Stepwise edits to a minibinder against an unannotated Actinomycetes protein

The target was an unannotated protein from Actinomycetes, or possibly one domain of it: MAGGKDGFIELLESSSAELYADHLDLMDTGDLIPTPNEIHEDDVALFDEGREAGLITVLRGGRFNTLDRPTPGGHWGLLSRSRQGGWYNAEYLPQIAAYADAILHLGYPAGRVLFELPGSALQLDLAILDDAGRVVVLGEAKRGTAMLETLRINVERRYAEAAPDMTTTKDEARQLAWRLWTVAPDYTWLIGPNHRPAFRTSTSPLRLEPTADGRLPAASHLGLDRPPEAGLMPPPMLMP

The starting minibinder had this sequence: MTEEEEVKEILIKELKKYLEEGDQYSLASFLVFVANMYDMGEEISEEEMEKAYFDPEVLKEVAEIILKKLSE

Here is the predicted structure of the unmutated complex.
Amino acid sequence: MAGGKDGFIELLESSSAELYADHLDLMDTGDLIPTPNEIHEDDVALFDEGREAGLITVLRGGRFNTLDRPTPGGHWGLLSRSRQGGWYNAEYLPQIAAYADAILHLGYPAGRVLFELPGSALQLDLAILDDAGRVVVLGEAKRGTAMLETLRINVERRYAEAAPDMTTTKDEARQLAWRLWTVAPDYTWLIGPNHRPAFRTSTSPLRLEPTADGRLPAASHLGLDRPPEAGLMPPPMLMP
Amino acid sequence: MTEEEEVKEILIKELKKYLEEGDQYSLASFLVFVANMYDMGEEISEEEMEKAYFDPEVLKEVAEIILKKLSE
């Protein structure tokens, strides 16, 4: 298999063919619908490192599991099926890269890092937990850096003074502000293609202050580099 | 320059990038993100937002509406 970006695209193409072979009644072709331009070599390198380390497992049809979610056939999908072919879910590559970066390079034990929280109204893309199960780091992933930048600006300028009501909105800055007010993490990690700025987070008012070097602190800096006793999970719908 | 003007400049630049690259799904997803940011349900129906992912003519119409909004 080719390495780097080309190898990742080949993985997507072969996965789309597998998806088609398994869903002939729902798909007219196994073609990969055009690859977004936001596939970066550094994200792919972290994806490959995560696979090699056993942090993620890619299965037939582009399904995948993280270490803590060994669902037969894969819990998530790099591709969605459509009549027109396999549709690349572009948010997952940066999200997986952040997951691998946190564990392999920033030193957070795998037992502290959750890849998504399914079944939670919060819908967090990534969470890093302390021993009490509190979310210390809240990760929000987007497939584009411009989306992240506008989210950062709008969260502060629109929602600094009070928690918004999320129940009827499709505005993603309002959704992110609601998560930040509800969770009150110590850090917000905005995850995009080859770009993962981190912010010290406070509420009342809601503020996102860049960290000193613009990066998420290493686990040792936060005292989170020791493995937890057992698998940590926040209770569903935690309210601070 | 105001923060609103800064946001619009960022969005216009990104819109132009997607238009040059021709990726229908990525452009449609971006346009829906912006439409939701500005609560544009009266200008762009939910049906039109869904169709933008696979109908190039609807995509073009939605892009024009969004560009006009960002140019205000």

All structures and binding outcomes described here were predicted by computer rather than measured.

The first step was E4W, in the binder's first helix, where Glu4 lay against target Arg157 and formed a salt bridge with it. With this edit, the design ranked far below the starting one in predicted binding. Trp4 found no stable contact with the target. The edit both removed a charge pair and added a bulky ring, and this step could not separate the two effects.

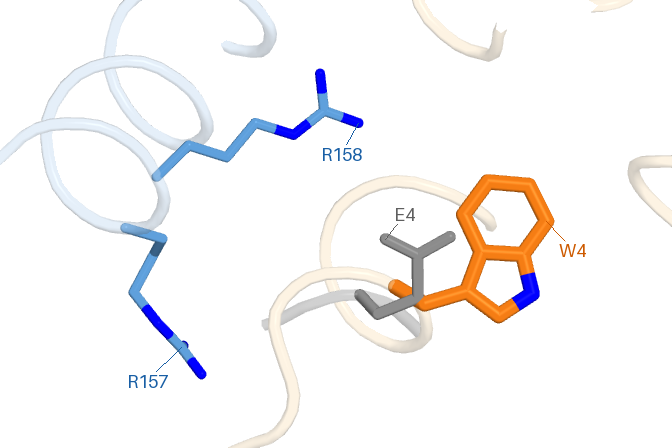
E4W near target Arg157 and Arg158, with the old side chain in gray, the new one in orange and target residues in blue. These views use one predicted model apiece and draw its polar contacts as dashes; the description keeps to bonds found in a majority of the models.

Next came E6D+I10A+K17Y+Y18F. Binder Glu6 had touched target Ile153 near the like-charged Glu149, and Ile10 had rested on target Ala146, Glu149 and Thr150. Lys17 had paired with target Glu38, while Tyr18 grazed target Arg143. For predicted binding, the combination was very harmful. The variant could not be placed reliably on the target, and no single edit could be blamed.

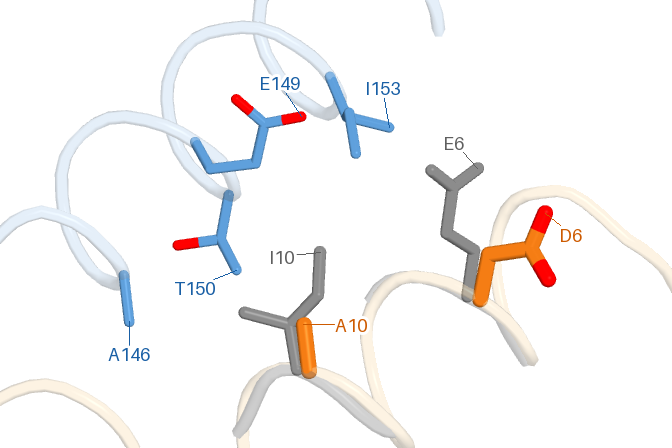
I10A and E6D, overlaid on the earlier pose, with target Ala146, Glu149, Thr150 and Ile153.

The binder was then altered by E14K, reversing the charge of a glutamate that lay against target Ala146. Its modelled grip was greatly loosened. No dependable binding geometry emerged, so the contacts offered no explanation, although the site may tolerate positive charge poorly.

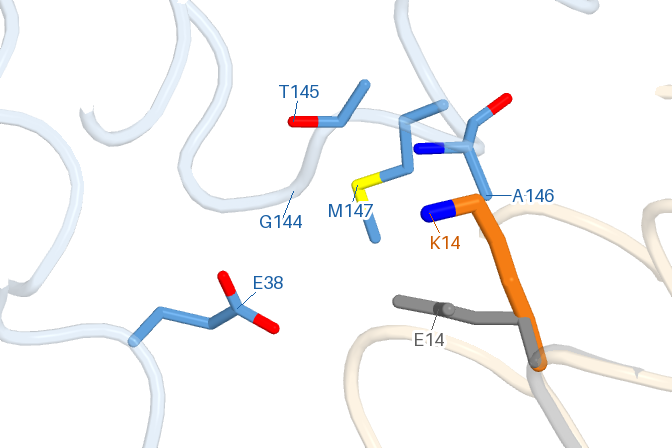
E14K, overlaid on the earlier pose, with target Glu38, Ala146 and Met147.

F30M changed a residue of the binder's second helix whose ring rested on target Met147. Upon this edit, the complex was predicted to form much less readily. Met30 still reached target Met147, and binder Phe54 gained contacts with target Gln84 and Trp87. A flexible methionine probably filled the site less well than a broad, rigid ring.

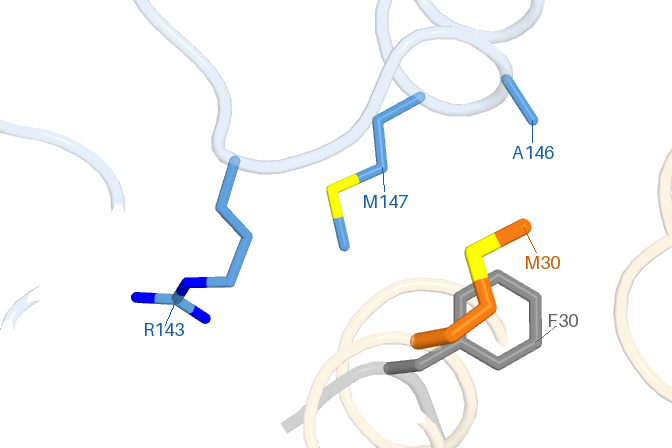
F30M with target Arg143, Ala146 and Met147.

E4R replaced the binder glutamate that paired with target Arg157. With arginine introduced, predicted affinity held about steady, and the starting design remained the running best. Arg4 made no lasting contact, but binder Met1 gained a backbone hydrogen bond to target Arg157, and Phe54 met target Trp87. The salt bridge thus appeared dispensable or replaceable, and its loss alone was unlikely to explain the cost of tryptophan.

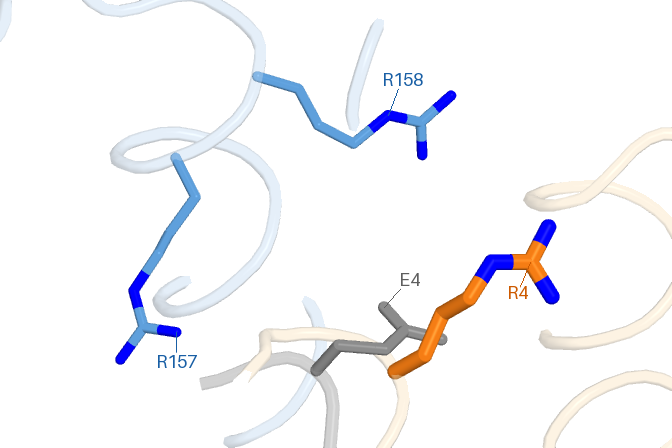
E4R with target Arg157 and Arg158.

The following step was L11Y+K17N+S26G+F30V. Binder Leu11 had touched target Thr150, Lys17 had paired with target Glu38, Ser26 had hydrogen-bonded to target Arg143, and Phe30 had covered target Met147. With these edits, the design likely ranked far below the running best as a binder. Its position on the target was uncertain. Losing the Phe30 ring may have contributed, given the result for F30M.

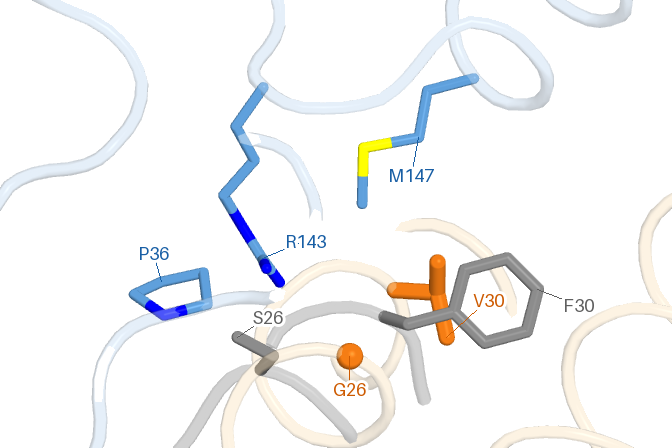
F30V and S26G, overlaid on the earlier pose, with target Pro36, Arg143 and Met147.

In E6D+V7R+E21A+N36H, the replaced binder residues were Glu6 on target Ile153, Val7 on target Thr150 and Ile153, Glu21 hydrogen-bonded to target Asn37, and Asn36 against target Lys170. For computed binding, the set was highly detrimental. No trustworthy complex was obtained. A long, charged arginine could be a poor match for valine's small nonpolar site, but that edit was not tested alone.

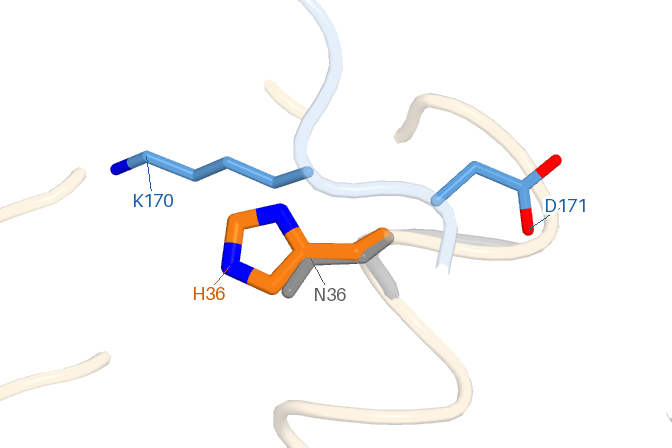
N36H, overlaid on the earlier pose, with target Lys170 and Asp171.

The binder was next altered by K17F alone, at the lysine that formed a salt bridge with target Glu38. Its predicted hold on the target was loosened. Phe17 only brushed target Asn37, while binder Phe54 gained contacts with target Gln84, Gly85 and Trp87. The ring apparently offered little in exchange for the lost charge pair.

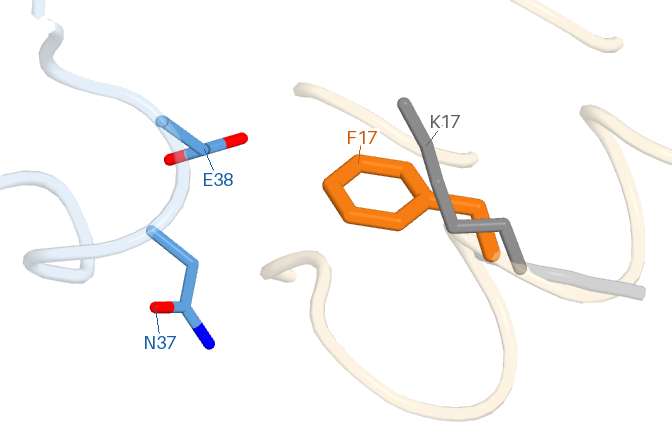
K17F with target Asn37 and Glu38.

D23N neutralized a binder loop aspartate that had only skimmed target Pro34, Thr35 and Pro36. Upon this edit, the complex was expected to form more readily, and the variant became the running best. Asn23 settled against target Thr35. Elsewhere, binder Glu14 and Ser26 gained hydrogen bonds to target Asn37 and Glu38, respectively, and Tyr25 reached target Asp31. Removing a negative charge plausibly eased the approach to this acidic stretch of the target.

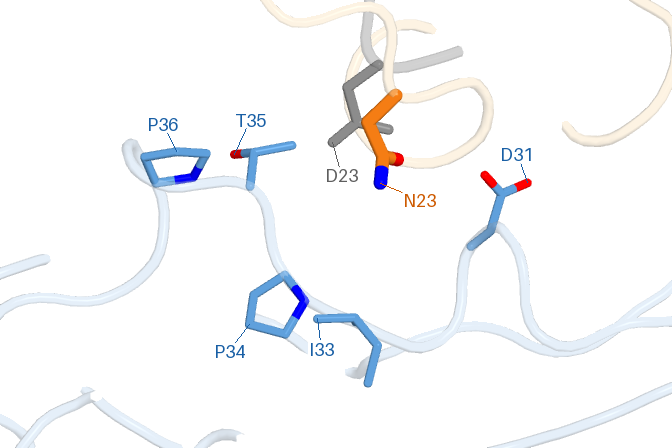
D23N with target Asp31, Ile33, Pro34, Thr35 and Pro36.

I12R+Y25Q+S26G+S29E was made on that background. Binder Ile12 had no regular target contact, while Tyr25 touched target Asp31 and Trp87 and hydrogen-bonded to the latter. Ser26 hydrogen-bonded to target Glu38 and Arg143, and Ser29 lay against the same arginine. With these edits introduced, predicted affinity rose, and all four were carried forward with D23N.

Binder Gln25 stayed on target Trp87 and hydrogen-bonded to the backbone of target Gly86 and Tyr88. Glu29 touched that tryptophan and formed a salt bridge with target Arg143, despite lying near target Glu91. Gly26 made only glancing contact, and Arg12 none that persisted. Binder Asn23 gained a hydrogen bond to target Glu38, Glu14 lost its bond to target Asn37, and Tyr53 replaced Phe54 on target Trp87. The new polar contacts may explain the gain, although no edit was isolated.

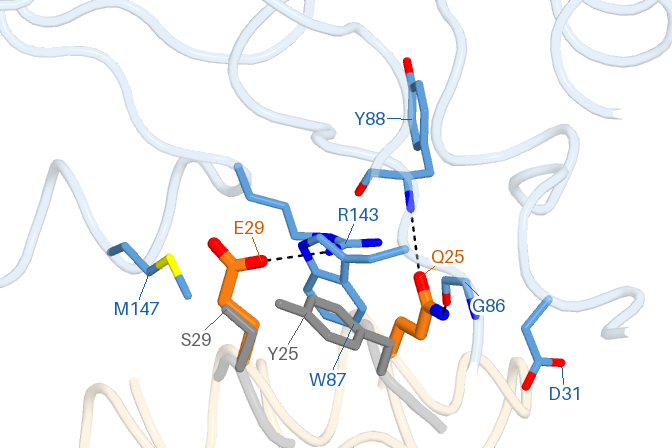
Y25Q and S29E with target Asp31, Gly86, Trp87, Tyr88 and Arg143.

V7I+F33W+N36D+Y53L followed. Binder Val7 had contacted target Thr150 and Ile153, and Phe33 had sat against target Met147, Leu151 and Glu172. Asn36 had touched target Lys170, and Tyr53 target Trp87. With these edits, the design fell far below the running best in expected binding. Trp33 added contact with target Thr150 and a hydrogen bond to target Glu172, but binder Ile7, Ile10 and Leu11 were all off that threonine, and Leu53 had no stable partner. The larger side chains may have displaced the first helix.

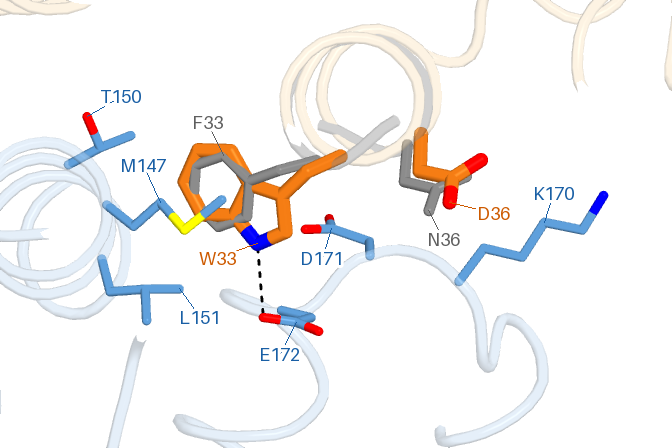
F33W and N36D with target Met147, Thr150, Leu151, Lys170 and Glu172.

Y53K replaced the tyrosine in the binder's third helix that leaned on target Trp87. For predicted binding, the edit was essentially inconsequential, and it was not kept. Lys53 still lay against the tryptophan, now joined by binder Phe54. The lysine's long hydrocarbon stem and the neighboring ring may together have stood in for tyrosine.

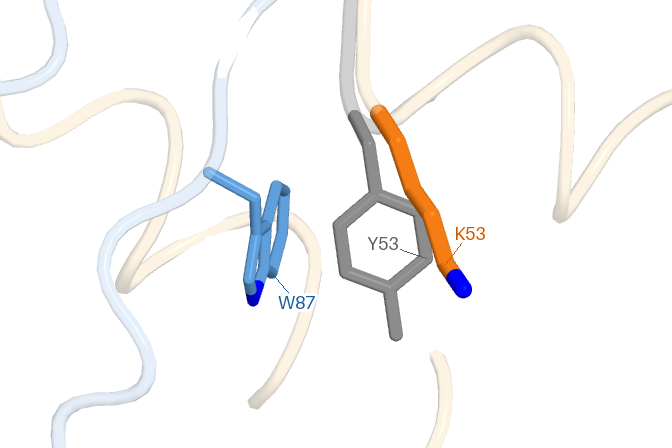
Y53K with target Trp87.

The binder was then altered by E46D, shortening the acidic side chain that paired with target Lys170. Its computed grip stayed much as it was, and the running best kept Glu46. Asp46 preserved the salt bridge, suggesting that either length sufficed. Binder Gln25 lost its bond to target Tyr88 and Phe54 replaced Tyr53 on target Trp87, at no evident net cost.

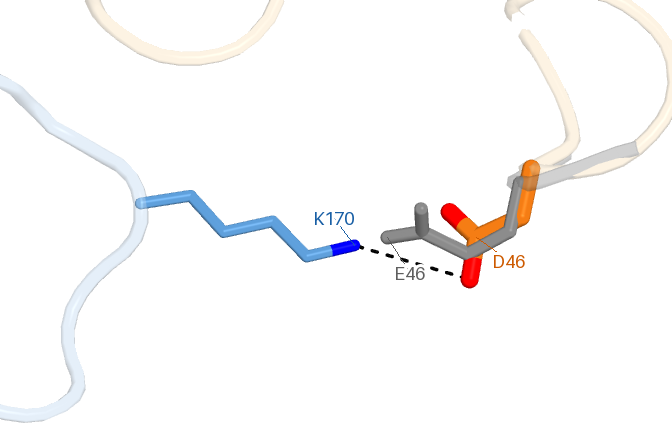
E46D with target Lys170.

E3D shortened a glutamate near the binder's amino terminus that rested on target Arg157. Upon this edit, the modelled complex formed about as readily, leaving the running best unchanged. Asp3 retained that contact and also touched target Ile153, so the conservative swap seemed to disturb little.

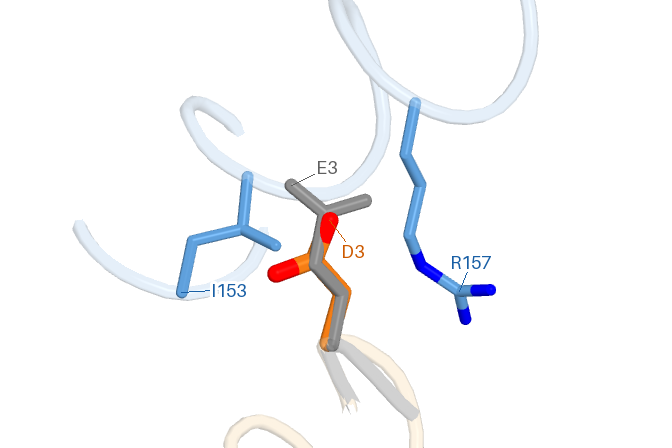
E3D with target Ile153 and Arg157.

E3Q+E14R+E46Y+Y53F changed binder Glu3 on target Arg157, Glu14 on target Ala146, Glu46 paired with target Lys170, and Tyr53 on target Trp87. With these edits introduced, predicted affinity fell sharply. The variant had no well-defined placement. Positive charge at position 14 was a plausible contributor, echoing E14K, and a tyrosine at position 46 could not have maintained the salt bridge.

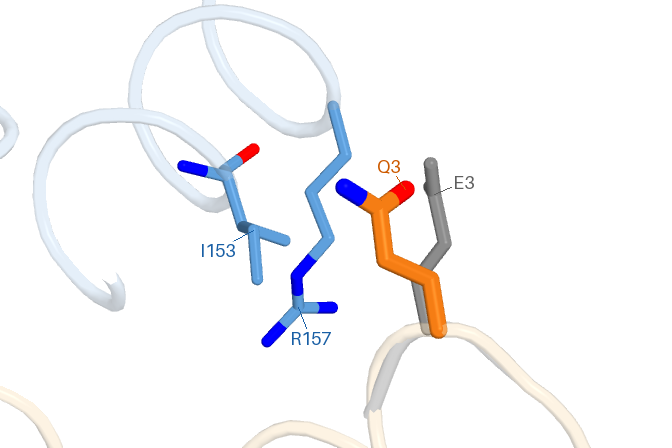
E3Q, overlaid on the earlier pose, with target Ile153 and Arg157.

The next step was Q25M+E29M+Y38W+F54Y. Binder Gln25 had bonded to the backbone of target Gly86 and Tyr88, and Glu29 had paired with target Arg143. Tyr38 had grazed target Arg158, and Phe54 had rested on target Gln84 and Gly85. With these edits, the design likely ranked far beneath the running best as a binder. No reliable arrangement was found. Methionine can reproduce neither glutamine's hydrogen bonding nor glutamate's charge, which may account for part of the loss.

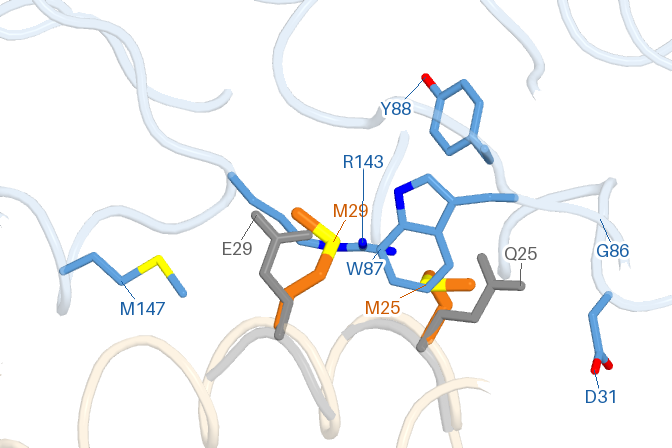
E29M and Q25M, overlaid on the earlier pose, with target Gly86, Trp87, Tyr88 and Arg143.

F54Y was then made alone, adding a hydroxyl to the binder ring that lay on target Gln84 and Gly85. For modelled binding, it made little difference and was not adopted. Tyr54 kept the contact with target Gln84. The preceding loss therefore probably depended on one or more of the other three edits.

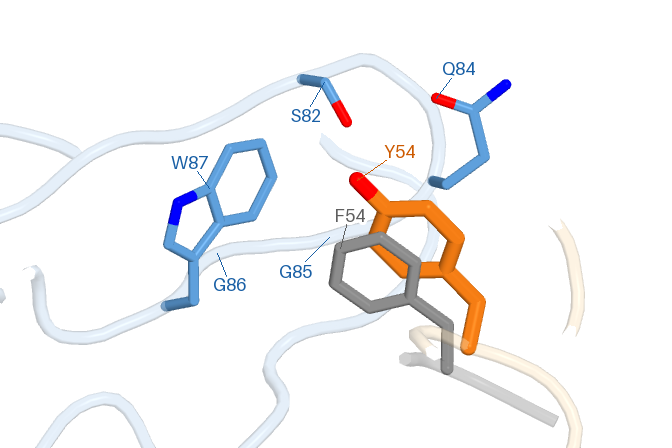
F54Y with target Ser82, Gln84, Gly85 and Trp87.

The binder was also altered by I10S+N23D+M37E+Y53F. Its Ile10 had covered target Ala146, Glu149 and Thr150, and Asn23 had engaged target Thr35 and Glu38. Met37 had lightly touched target Thr150, Asn154, Arg158 and Asp171, and Tyr53 had lain on target Trp87. The predicted grip was greatly weakened. Glu37 gained a salt bridge with target Arg158 and hydrogen bonds to target Asn154 and the backbone of Glu172 and Ala173, though it sat near the like-charged Asp171. However, binder Ser10 scarcely reached the target, and Glu6, Leu11 and Phe53 lost their packing. Asp23 paired with target Arg143 but lay close to the acidic Glu38. Poorer packing and charge repulsion may have outweighed the new bonds.

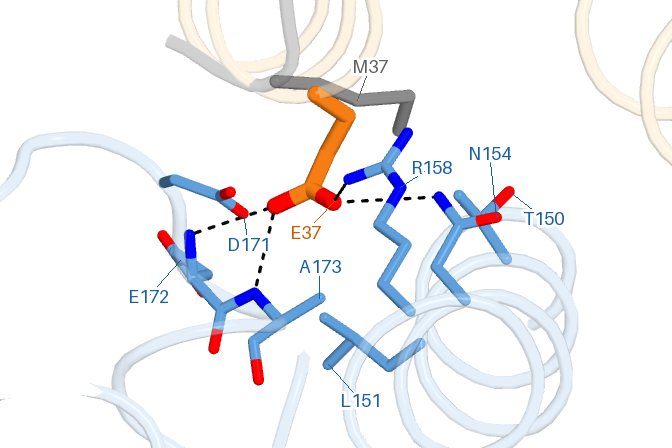
M37E with target Asn154, Arg158, Asp171, Glu172 and Ala173.

The best design overall carried I12R+D23N+Y25Q+S26G+S29E, had a confidently modelled interface, and was predicted to bind better than the start: MTEEEEVKEILRKELKKYLEEGNQQGLAEFLVFVANMYDMGEEISEEEMEKAYFDPEVLKEVAEIILKKLSE

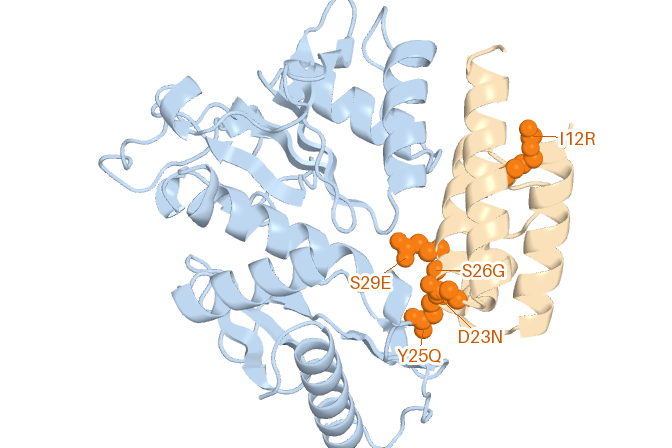
The whole final complex, with the target in pale blue, the binder in pale orange and side chains that differ from the start as orange spheres.

Taken together, the predictions favored a closely fitted nonpolar face against the target helix running from Ala146 to Ile153. Binder Val7, Ile10 and Leu11 supplied aliphatic side chains, and Phe30 and Phe33 supplied rings, although only Phe30 was tested alone. Beside this face they favored polar contacts: a neutral amide at position 23 near target Thr35 and Glu38 and, as part of one group of edits, a glutamine at 25 for the backbone around target Trp87 and a glutamate at 29 for target Arg143.

The edges were more permissive. Either acid served at binder positions 3 and 46, and arginine at 4, lysine at 53 and tyrosine at 54 were each tolerated. The predictions disfavored tryptophan at 4, positive charge at 14, phenylalanine in place of Lys17, negative charge at 23 and loss of the ring at 30. Combined edits also argued, less directly, against shrinking Ile10, enlarging Val7 or Phe33, or making positions 25 and 29 nonpolar. Added hydrogen bonds and salt bridges did not rescue predicted binding in variants that lost packing along the binder's first helix.